# A nanobody against cytochrome b-c1 complex subunit 7

The binder covers a mostly helical surface of cytochrome b-c1 complex subunit 7 from Stramenopiles, where hydrophobic side chains lie among serines, glutamines and a few charged residues. The binder is a 122-residue nanobody, numbered sequentially along its chain.

Target sequence: MIGALAKLYQRQVGKSLRQLGLRYDDALVEVAEVNKAVSWLGKEEKVARQRRLVRASDLSFKRAYLPEDIQAIQEPMNFYLDDKVEEVRKLGDERNKLTKW

Starting nanobody: QVQLAESGGGLVQAGGSLRLSCAASGRNFILLIMGWFRQAPGKERDFVAGIMVSGGITYYADSVKGRFTITRDNYKNTLYLQMDSLKPEDTAVYYCKGLVIDYYTGNLYDVWGQGTLVTVSS

Here is the predicted structure of the unmutated complex.
Amino acid sequence: MIGALAKLYQRQVGKSLRQLGLRYDDALVEVAEVNKAVSWLGKEEKVARQRRLVRASDLSFKRAYLPEDIQAIQEPMNFYLDDKVEEVRKLGDERNKLTKW
Amino acid sequence: QVQLAESGGGLVQAGGSLRLSCAASGRNFILLIMGWFRQAPGKERDFVAGIMVSGGITYYADSVKGRFTITRDNYKNTLYLQMDSLKPEDTAVYYCKGLVIDYYTGNLYDVWGQGTLVTVSS
């Protein structure tokens, strides 16, 4: 039941992300952990991320969506920051333990 | 559900400054873009400034470029509009807008605040 509802929500969220050409991780709130994880991306990944963000902003202001054939090839649920954000959190936890000394 | 609450409006003389705030609260939404719009008496609601929540990309209407600055505090989930060199033509009700995805339905929609009045006297 929870798994089926999560898949439905991901499909619906994914549809809206496809309309704007965004990945889910593009929309993460840029707090310290996310910013650090973004800093670990390769140069091409950072450029591609920035291009997606600019495109989504332009589409939104024009009240437009990507063409359907372009929407179809989007991969909104292909996460690219998940592992990096978790690693940042692990490093923060290790640092906190060490600084107790 | 997401809620937007504006503050910081008031009366100011031409050439003066004001800073508007818009606090976003609620759960289970993805906030993509925030922005400011304004509506002068008898006119349609016009775009003022916008910011993509991720990436720091900002947009300004030509009429406010160089005078207004949009910023955002990601930890407080709060949008700001710094308005400098104010003119009587800037008199309007200023509205905060958010473009959001509802986490449960996945629908993409606009959310509006109630507005805050800015009056610029000559």
């Amino acid at each position: 039941m929870i798994g089926a509802l999560a898949k439905l929500y991901q499909r619906q969220v994914g549809k809206s992300l496809r309309q704007l050409g965004l990945r889910y991780d593009d929309a993460l709130v840029e707090v310290a952990e996310v910013n650090k994880a973004v800093s670990w991306l390769g140069k091409e990944e950072k450029v591609a991320r920035q291009r997606r963000l600019v495109r989504a902003s332009d589409l939104s202001f024009k009240r437009a969506y990507l063409p359907e054939d372009i929407q179809a090839i989007q991969e909104p649920m292909n996460f690219y920051l998940d592992d990096k954000v978790e690693e940042v959190r692990k490093l923060g936890d290790e640092r906190n333990k060490l600084t107790k000394w | 559900q997401v809620q937007l609450a504006e503050s910081g409006g008031g009366l100011v003389q031409a050439g003066g400054s004001l800073r508007l705030s818009c606090a976003a609260s609620g759960r289970n939404f993805i906030l993509l873009i925030m922005g400011w719009f304004r509506q002068a008496p008898g006119k349609e609601r016009d775009f003022v400034a916008g910011i993509m929540v991720s990436g720091g990309i900002t947009y300004y209407a030509d009429s406010v470029k160089g005078r207004f600055t949009i910023t955002r505090d990601n930890y407080k989930n709060t949008l700001y509009l710094q308005m400098d060199s104010l003119k009587p033509e800037d008199t309007a009700v200023y509205y905060c807008k958010g473009l959001v995805i509802d986490y449960y339905t996945g629908n993409l929609y606009d959310v509006w605040g109630q507005g805050t009045l800015v009056t610029v006297s000559s």

All structures and outcomes here are computed rather than measured, with each effect drawn from a comparison of predicted interfaces. Each step mutates the working design, meaning the best nanobody so far, and is judged against it.

## CDR2 and neighbouring loops on the target helices

Step 1 mutates G to V at position 50 in CDR2. Engagement of the target is predicted to wane sharply. The glycine only grazes target F61, and with valine the nanobody cannot be placed reliably. A branched side chain may fit poorly here, so glycine stays.

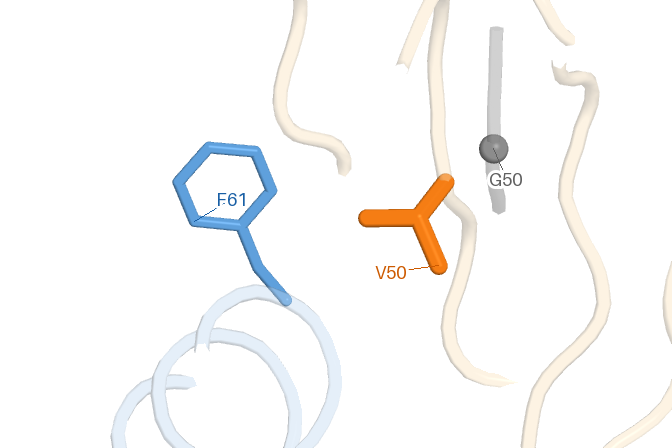
G to V at position 50 beside target F61, with the old residue in gray, the new one in orange and the target's residues in blue. Throughout, dashed lines are the polar contacts of just the one model drawn; the discussion ignores those that don't recur across predictions.

Step 2 combines L to I at position 31, I to Y at position 57 and Y to L at position 59. Predicted affinity falls far below that of the working design. Binder L31 has no steady contact, but I57 rests on target L53 and V54, and Y59 on target S57 and F61. The variant has no dependable pose, so the cause cannot be traced, and the set is dropped.

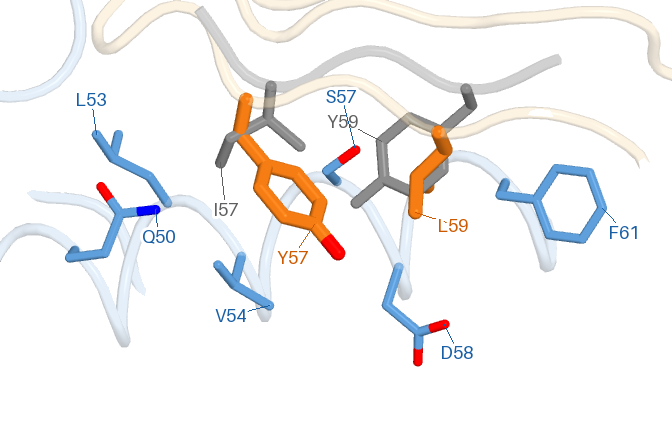
I to Y at position 57 and Y to L at position 59, with target L53, V54, S57 and F61.

Step 3 changes I to Y at position 101 and N to L at position 107, both in CDR3. With this pair, affinity is expected to decrease steeply. Binder I101 lies against target V13, S16 and L17, while N107 just brushes S16. No convincing complex emerges, perhaps because tyrosine is too bulky for that helical patch, though neither mutation is tested alone. Neither is kept.

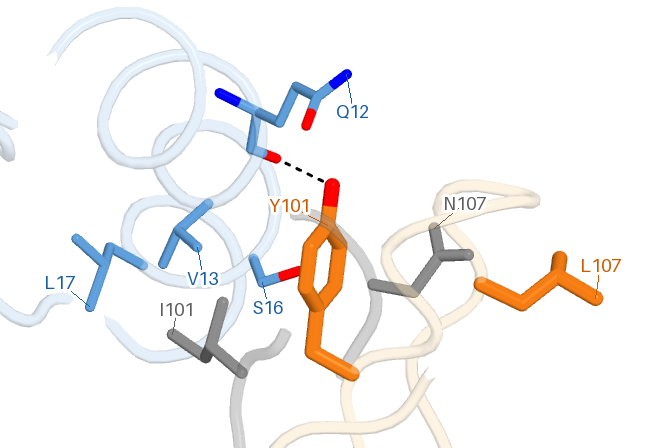
I to Y at position 101 and N to L at position 107, with target Q12, V13, S16 and L17.

Step 4 mutates S to P at position 54 in CDR2. The variant is predicted to bind more avidly than the working design. Serine hydrogen-bonds to the backbone of target D26 and L28, whereas proline sits against target D26, A27 and L53. Binder M52 also loses its contact with L53. Proline's packing, or a stiffer loop, may outweigh these losses, and P54 is carried forward.

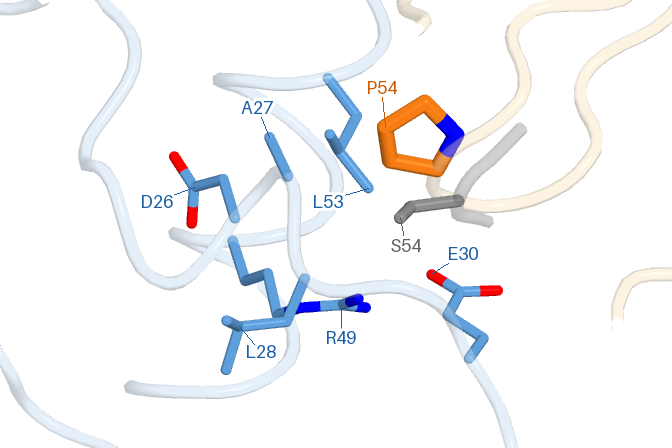
S to P at position 54, with target D26, A27, L28, E30 and L53.

Step 5 pairs G to L at position 55 with Y to K at position 103. Calculations indicate that the pair strongly disfavors complex formation. The backbone of binder G55 hydrogen-bonds to target E30, and binder Y103 leans on target Y9. The variant finds no reliable placement and is discarded. The CDR2 turn may need glycine's flexibility, but losing the aromatic ring could also matter.

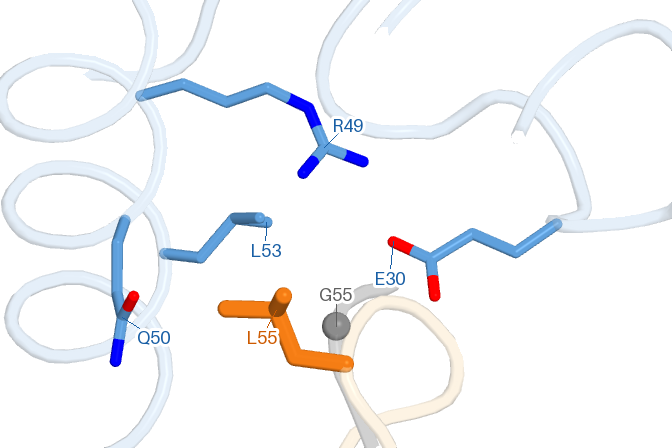
G to L at position 55, with target E30, R49, Q50 and L53.

## CDR1 and the surroundings of target L22, S60 and F61

Step 6 changes N to G at position 28 in CDR1 and I to M at position 51 in CDR2. Modelled engagement of the target intensifies. Neither position holds a steady target contact before or after, so the contacts do not explain the gain. Both mutations join the working design.

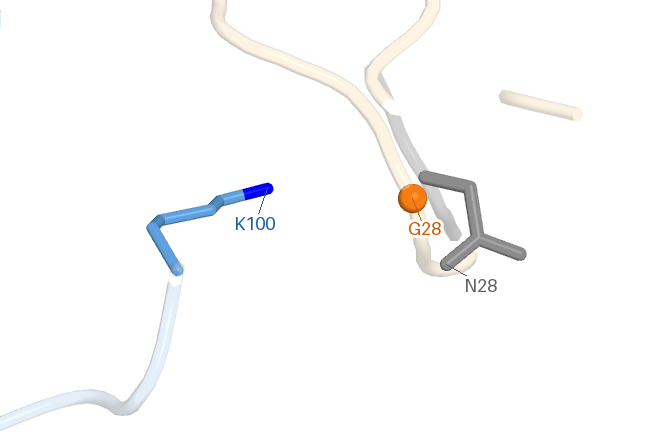
N to G at position 28, with target K100.

Step 7 combines I to T at position 33, V to I at position 53 and Y to S at position 59. Predicted affinity improves over the working design. Where binder I33 only skims target S60 and F61, threonine nestles against both and hydrogen-bonds to S60. Its hydroxyl and methyl groups plausibly suit a serine beside an aromatic ring.

Binder position 53 still hardly reaches target E30, and S59 gives up the tyrosine's packing and its hydrogen bond to target S57. Elsewhere, binder F37 gains contact with target F61, and M52 with target L53 and A56, while some contacts lapse, including the bond from binder N74 to the target E30 backbone. All three mutations are kept and share the credit.

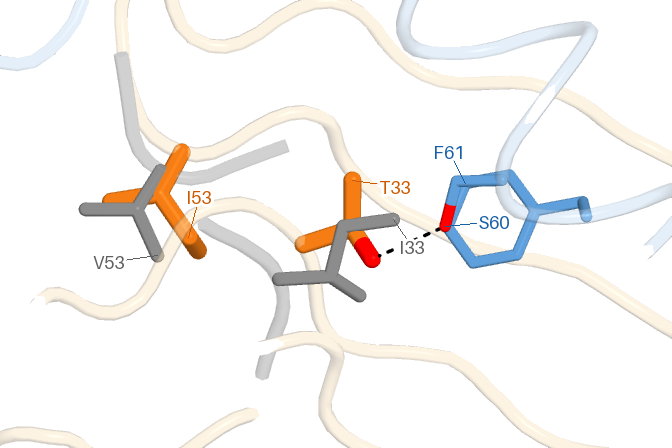
I to T at position 33 and V to I at position 53, with target S60 and F61.

Step 8 changes T to I at position 33 and L to A at position 99. With these mutations, affinity is expected to decrease greatly. Isoleucine still touches target S60 but loses the hydrogen bond and the F61 contact. Alanine is too short to reproduce the packing of binder L99 against target L20 and S60, and the salt bridge from binder D110 to target R63 disappears. Either mutation could be responsible, and both are dropped.

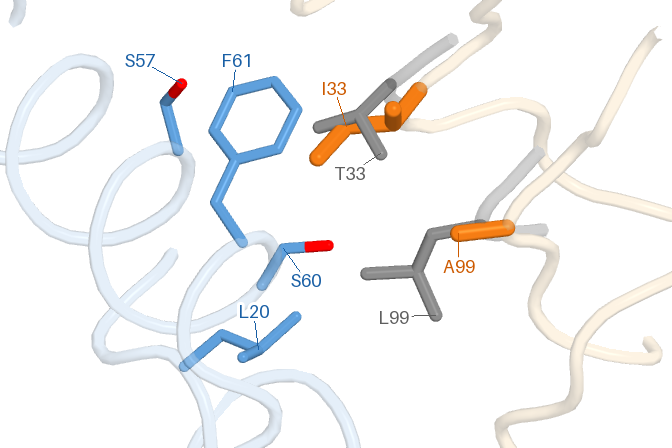
T to I at position 33 and L to A at position 99, with target L20, S57, S60 and F61.

Step 9 brings together L to F at position 32, Y to R at position 103 and G to L at position 106. The variant is predicted to bind far less avidly. In the working design, L32 meets target L22, and the backbones of Y103 and G106 hydrogen-bond to target Y9 and S16, respectively. Crowding by larger side chains is possible, but there is no trustworthy pose to show it. The working design stands.

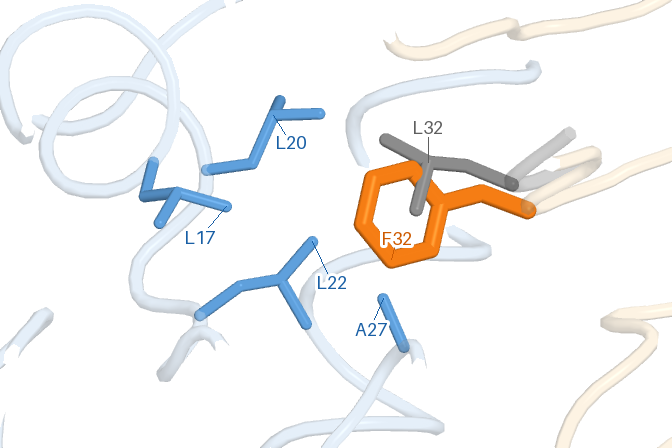
L to F at position 32, with target L17, L20, L22 and A27.

Step 10 mutates T to R at position 33 alone. Calculations indicate that this strongly disfavors the complex. Arginine keeps a hydrogen bond to target S60 and contact with S60 and F61, but its neighbours suffer. Binder F37 leaves target F61, M52 leaves target L53, and K97 loses its bond to the S60 backbone while coming close to the like-charged target R63. A long cation seems to unsettle this patch, so threonine stays.

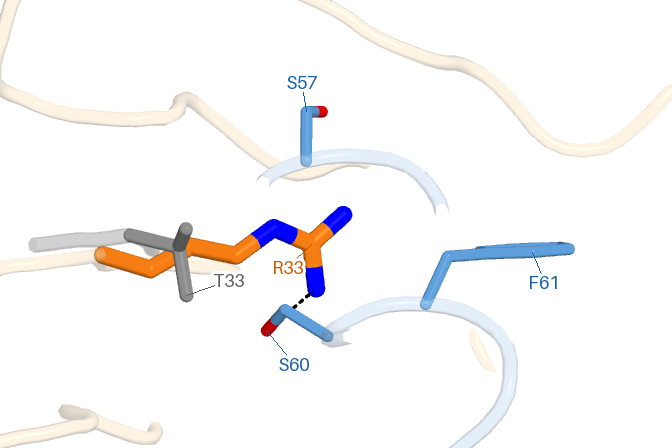
T to R at position 33, with target S57, S60 and F61.

## The CDR2 and CDR3 flanks and the patch between them

Step 11 combines G to E at position 50, I to F at position 57 and Y to G at position 104. Predicted engagement of the target wanes. Binder E50 now presses on target F61, and F57 adds target Q50 and S57 to the isoleucine's contacts. Position 104 trades a faint touch on target Y9 for one on Q12. However, binder T33 loses its hold on S60 and F61, which may cost more than the added packing returns. The set is not kept.

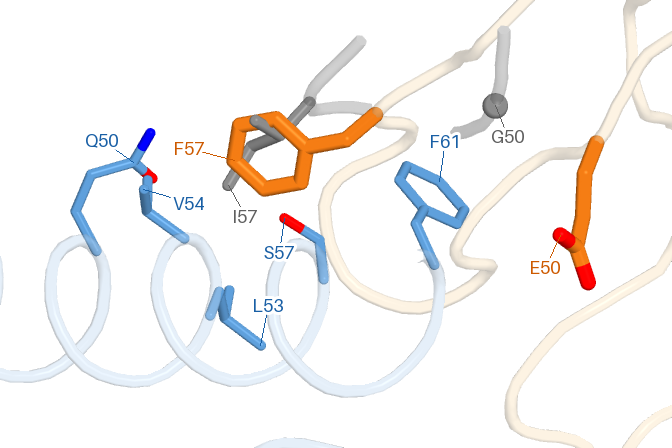
I to F at position 57 and G to E at position 50, with target Q50, L53, V54, S57 and F61.

Step 12 mutates G to N at position 106 in CDR3. Computed affinity is diminished relative to the working design. Asparagine preserves the backbone hydrogen bond to target S16 and adds contact with target Q12 and V13. Yet binder I101 parts from target L17, and Y103 loses its backbone bond to target Y9. The new side chain probably nudges the loop out of place, so glycine is retained.

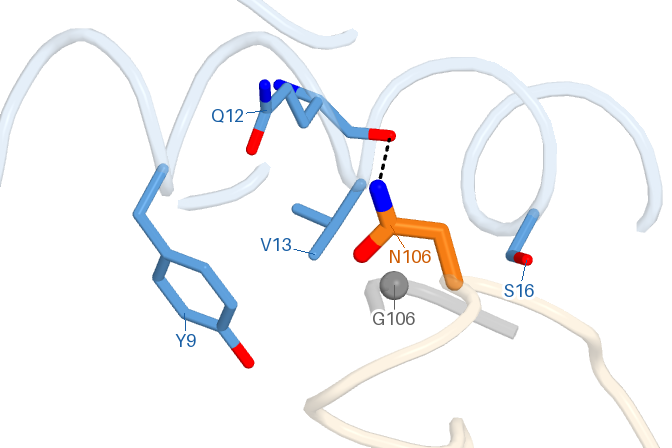
G to N at position 106, with target Y9, Q12, V13 and S16.

Step 13 changes L to Y at position 32, M to A at position 52 and Y to S at position 103. With this set, affinity is expected to drop steeply. Binder M52 spans target L22, L53, A56 and S57, with L32 also on L22 and the Y103 backbone bonded to target Y9. Alanine is unlikely to fill the methionine's space, although the variant has no reliable pose and its mutations cannot be separated. It is discarded.

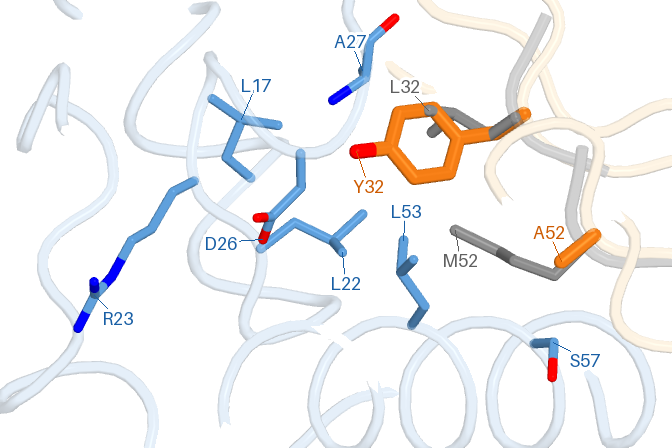
L to Y at position 32 and M to A at position 52, with target L17, L22, L53 and S57.

Step 14 combines M to F at position 34, G to V at position 50 and K to V at position 97. The variant is predicted to bind much less avidly. Binder M34 and G50 only graze target F61, while K97 hydrogen-bonds to both the side chain and backbone of target S60, which a valine side chain cannot do. No credible complex forms, and the set is dropped. V50 alone has that effect in step 1, so the cost of the other two is unknown.

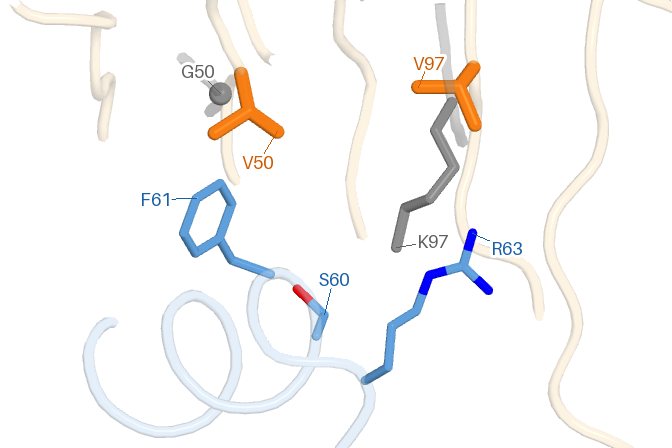
K to V at position 97 and G to V at position 50, with target S60, F61 and R63.

Step 15 changes M to V at position 34, M to V at position 52 and L to Y at position 108. Calculations indicate that the set heavily disfavors complex formation. Binder M34 hardly contacts the target, but M52 covers a largely hydrophobic patch, and L108 lies along target S16, Q19 and L20 with a backbone bond to S16. Altered shape at either site may spoil the fit. The variant cannot be placed with confidence and is not kept.

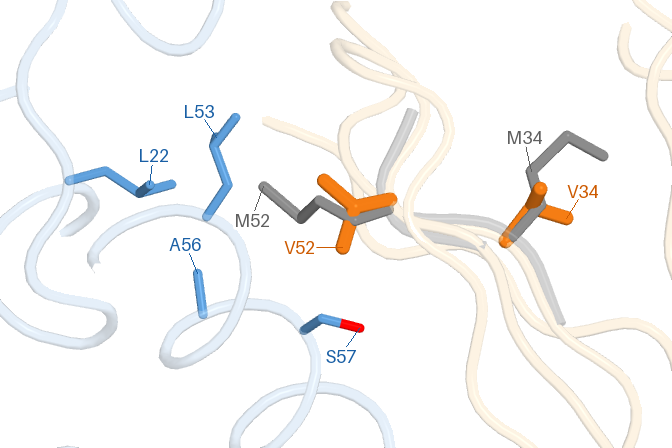
M to V at positions 52 and 34, with the variant laid onto the earlier design's pose beside target L22, L53, A56 and S57.

Step 16 combines I to F at position 53, G to Y at position 55 and G to L at position 106. Modelled engagement weakens greatly. Binder F53 stays at the fringe of target E30, while both former glycines lose their backbone bonds, to target E30 and S16. Instead, Y55 meets target Q50 and L53, and L106 meets target Y24. The whole nanobody shifts, perhaps to accommodate the bulk, separating its L32 from target L22 and its T33 from target S60. These mutations are dropped.

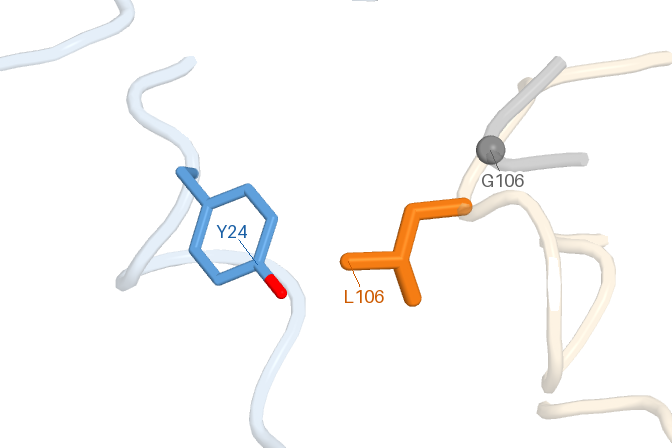
G to L at position 106 beside target Y24, with the old binder laid onto the new pose.

## The whole interface

The best design is the one from step 7. It carries G28, T33, M51, I53, P54 and S59, has a confidently modelled interface, and is predicted to bind far better than the starting nanobody.

Final nanobody: QVQLAESGGGLVQAGGSLRLSCAASGRGFILLTMGWFRQAPGKERDFVAGMMIPGGITSYADSVKGRFTITRDNYKNTLYLQMDSLKPEDTAVYYCKGLVIDYYTGNLYDVWGQGTLVTVSS

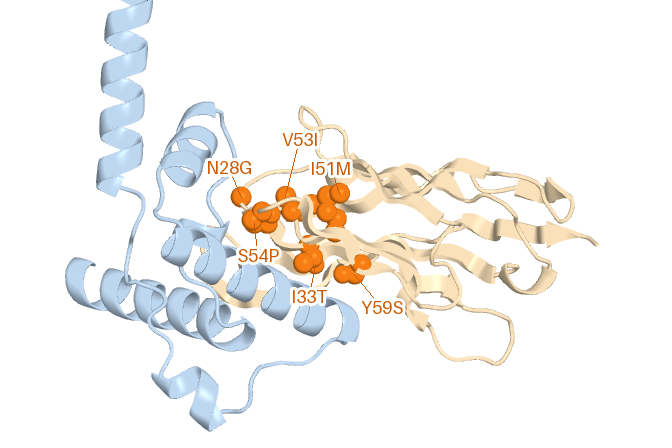
The whole final complex, with the target in pale blue, the binder in pale orange and the side chains that differ from the start as orange spheres.

Around target S60 and F61, the predictions favor a small hydrogen-bonding side chain at binder position 33, accompanied by K97 and the framework aromatics F37 and F47. Nearby, acidic D110 and aromatic W112 engage target R63. The target's hydrophobic patches are served by nonaromatic, nonpolar binder residues: L32, M52 and I57 across target L22, L53 and V54, and L99, I101 and L108 across target L17 and L20. These residues are mutated only in combinations, so their individual importance is uncertain.

In the binder's loops, the predictions favor proline at 54 and glycine at 106, and probably glycine at 55, whose backbone bonds to target E30. They disfavor valine at 50, arginine at 33 and asparagine at 106. More broadly, they argue against larger side chains that gain local contact at the expense of their neighbours' hydrogen bonds and packing.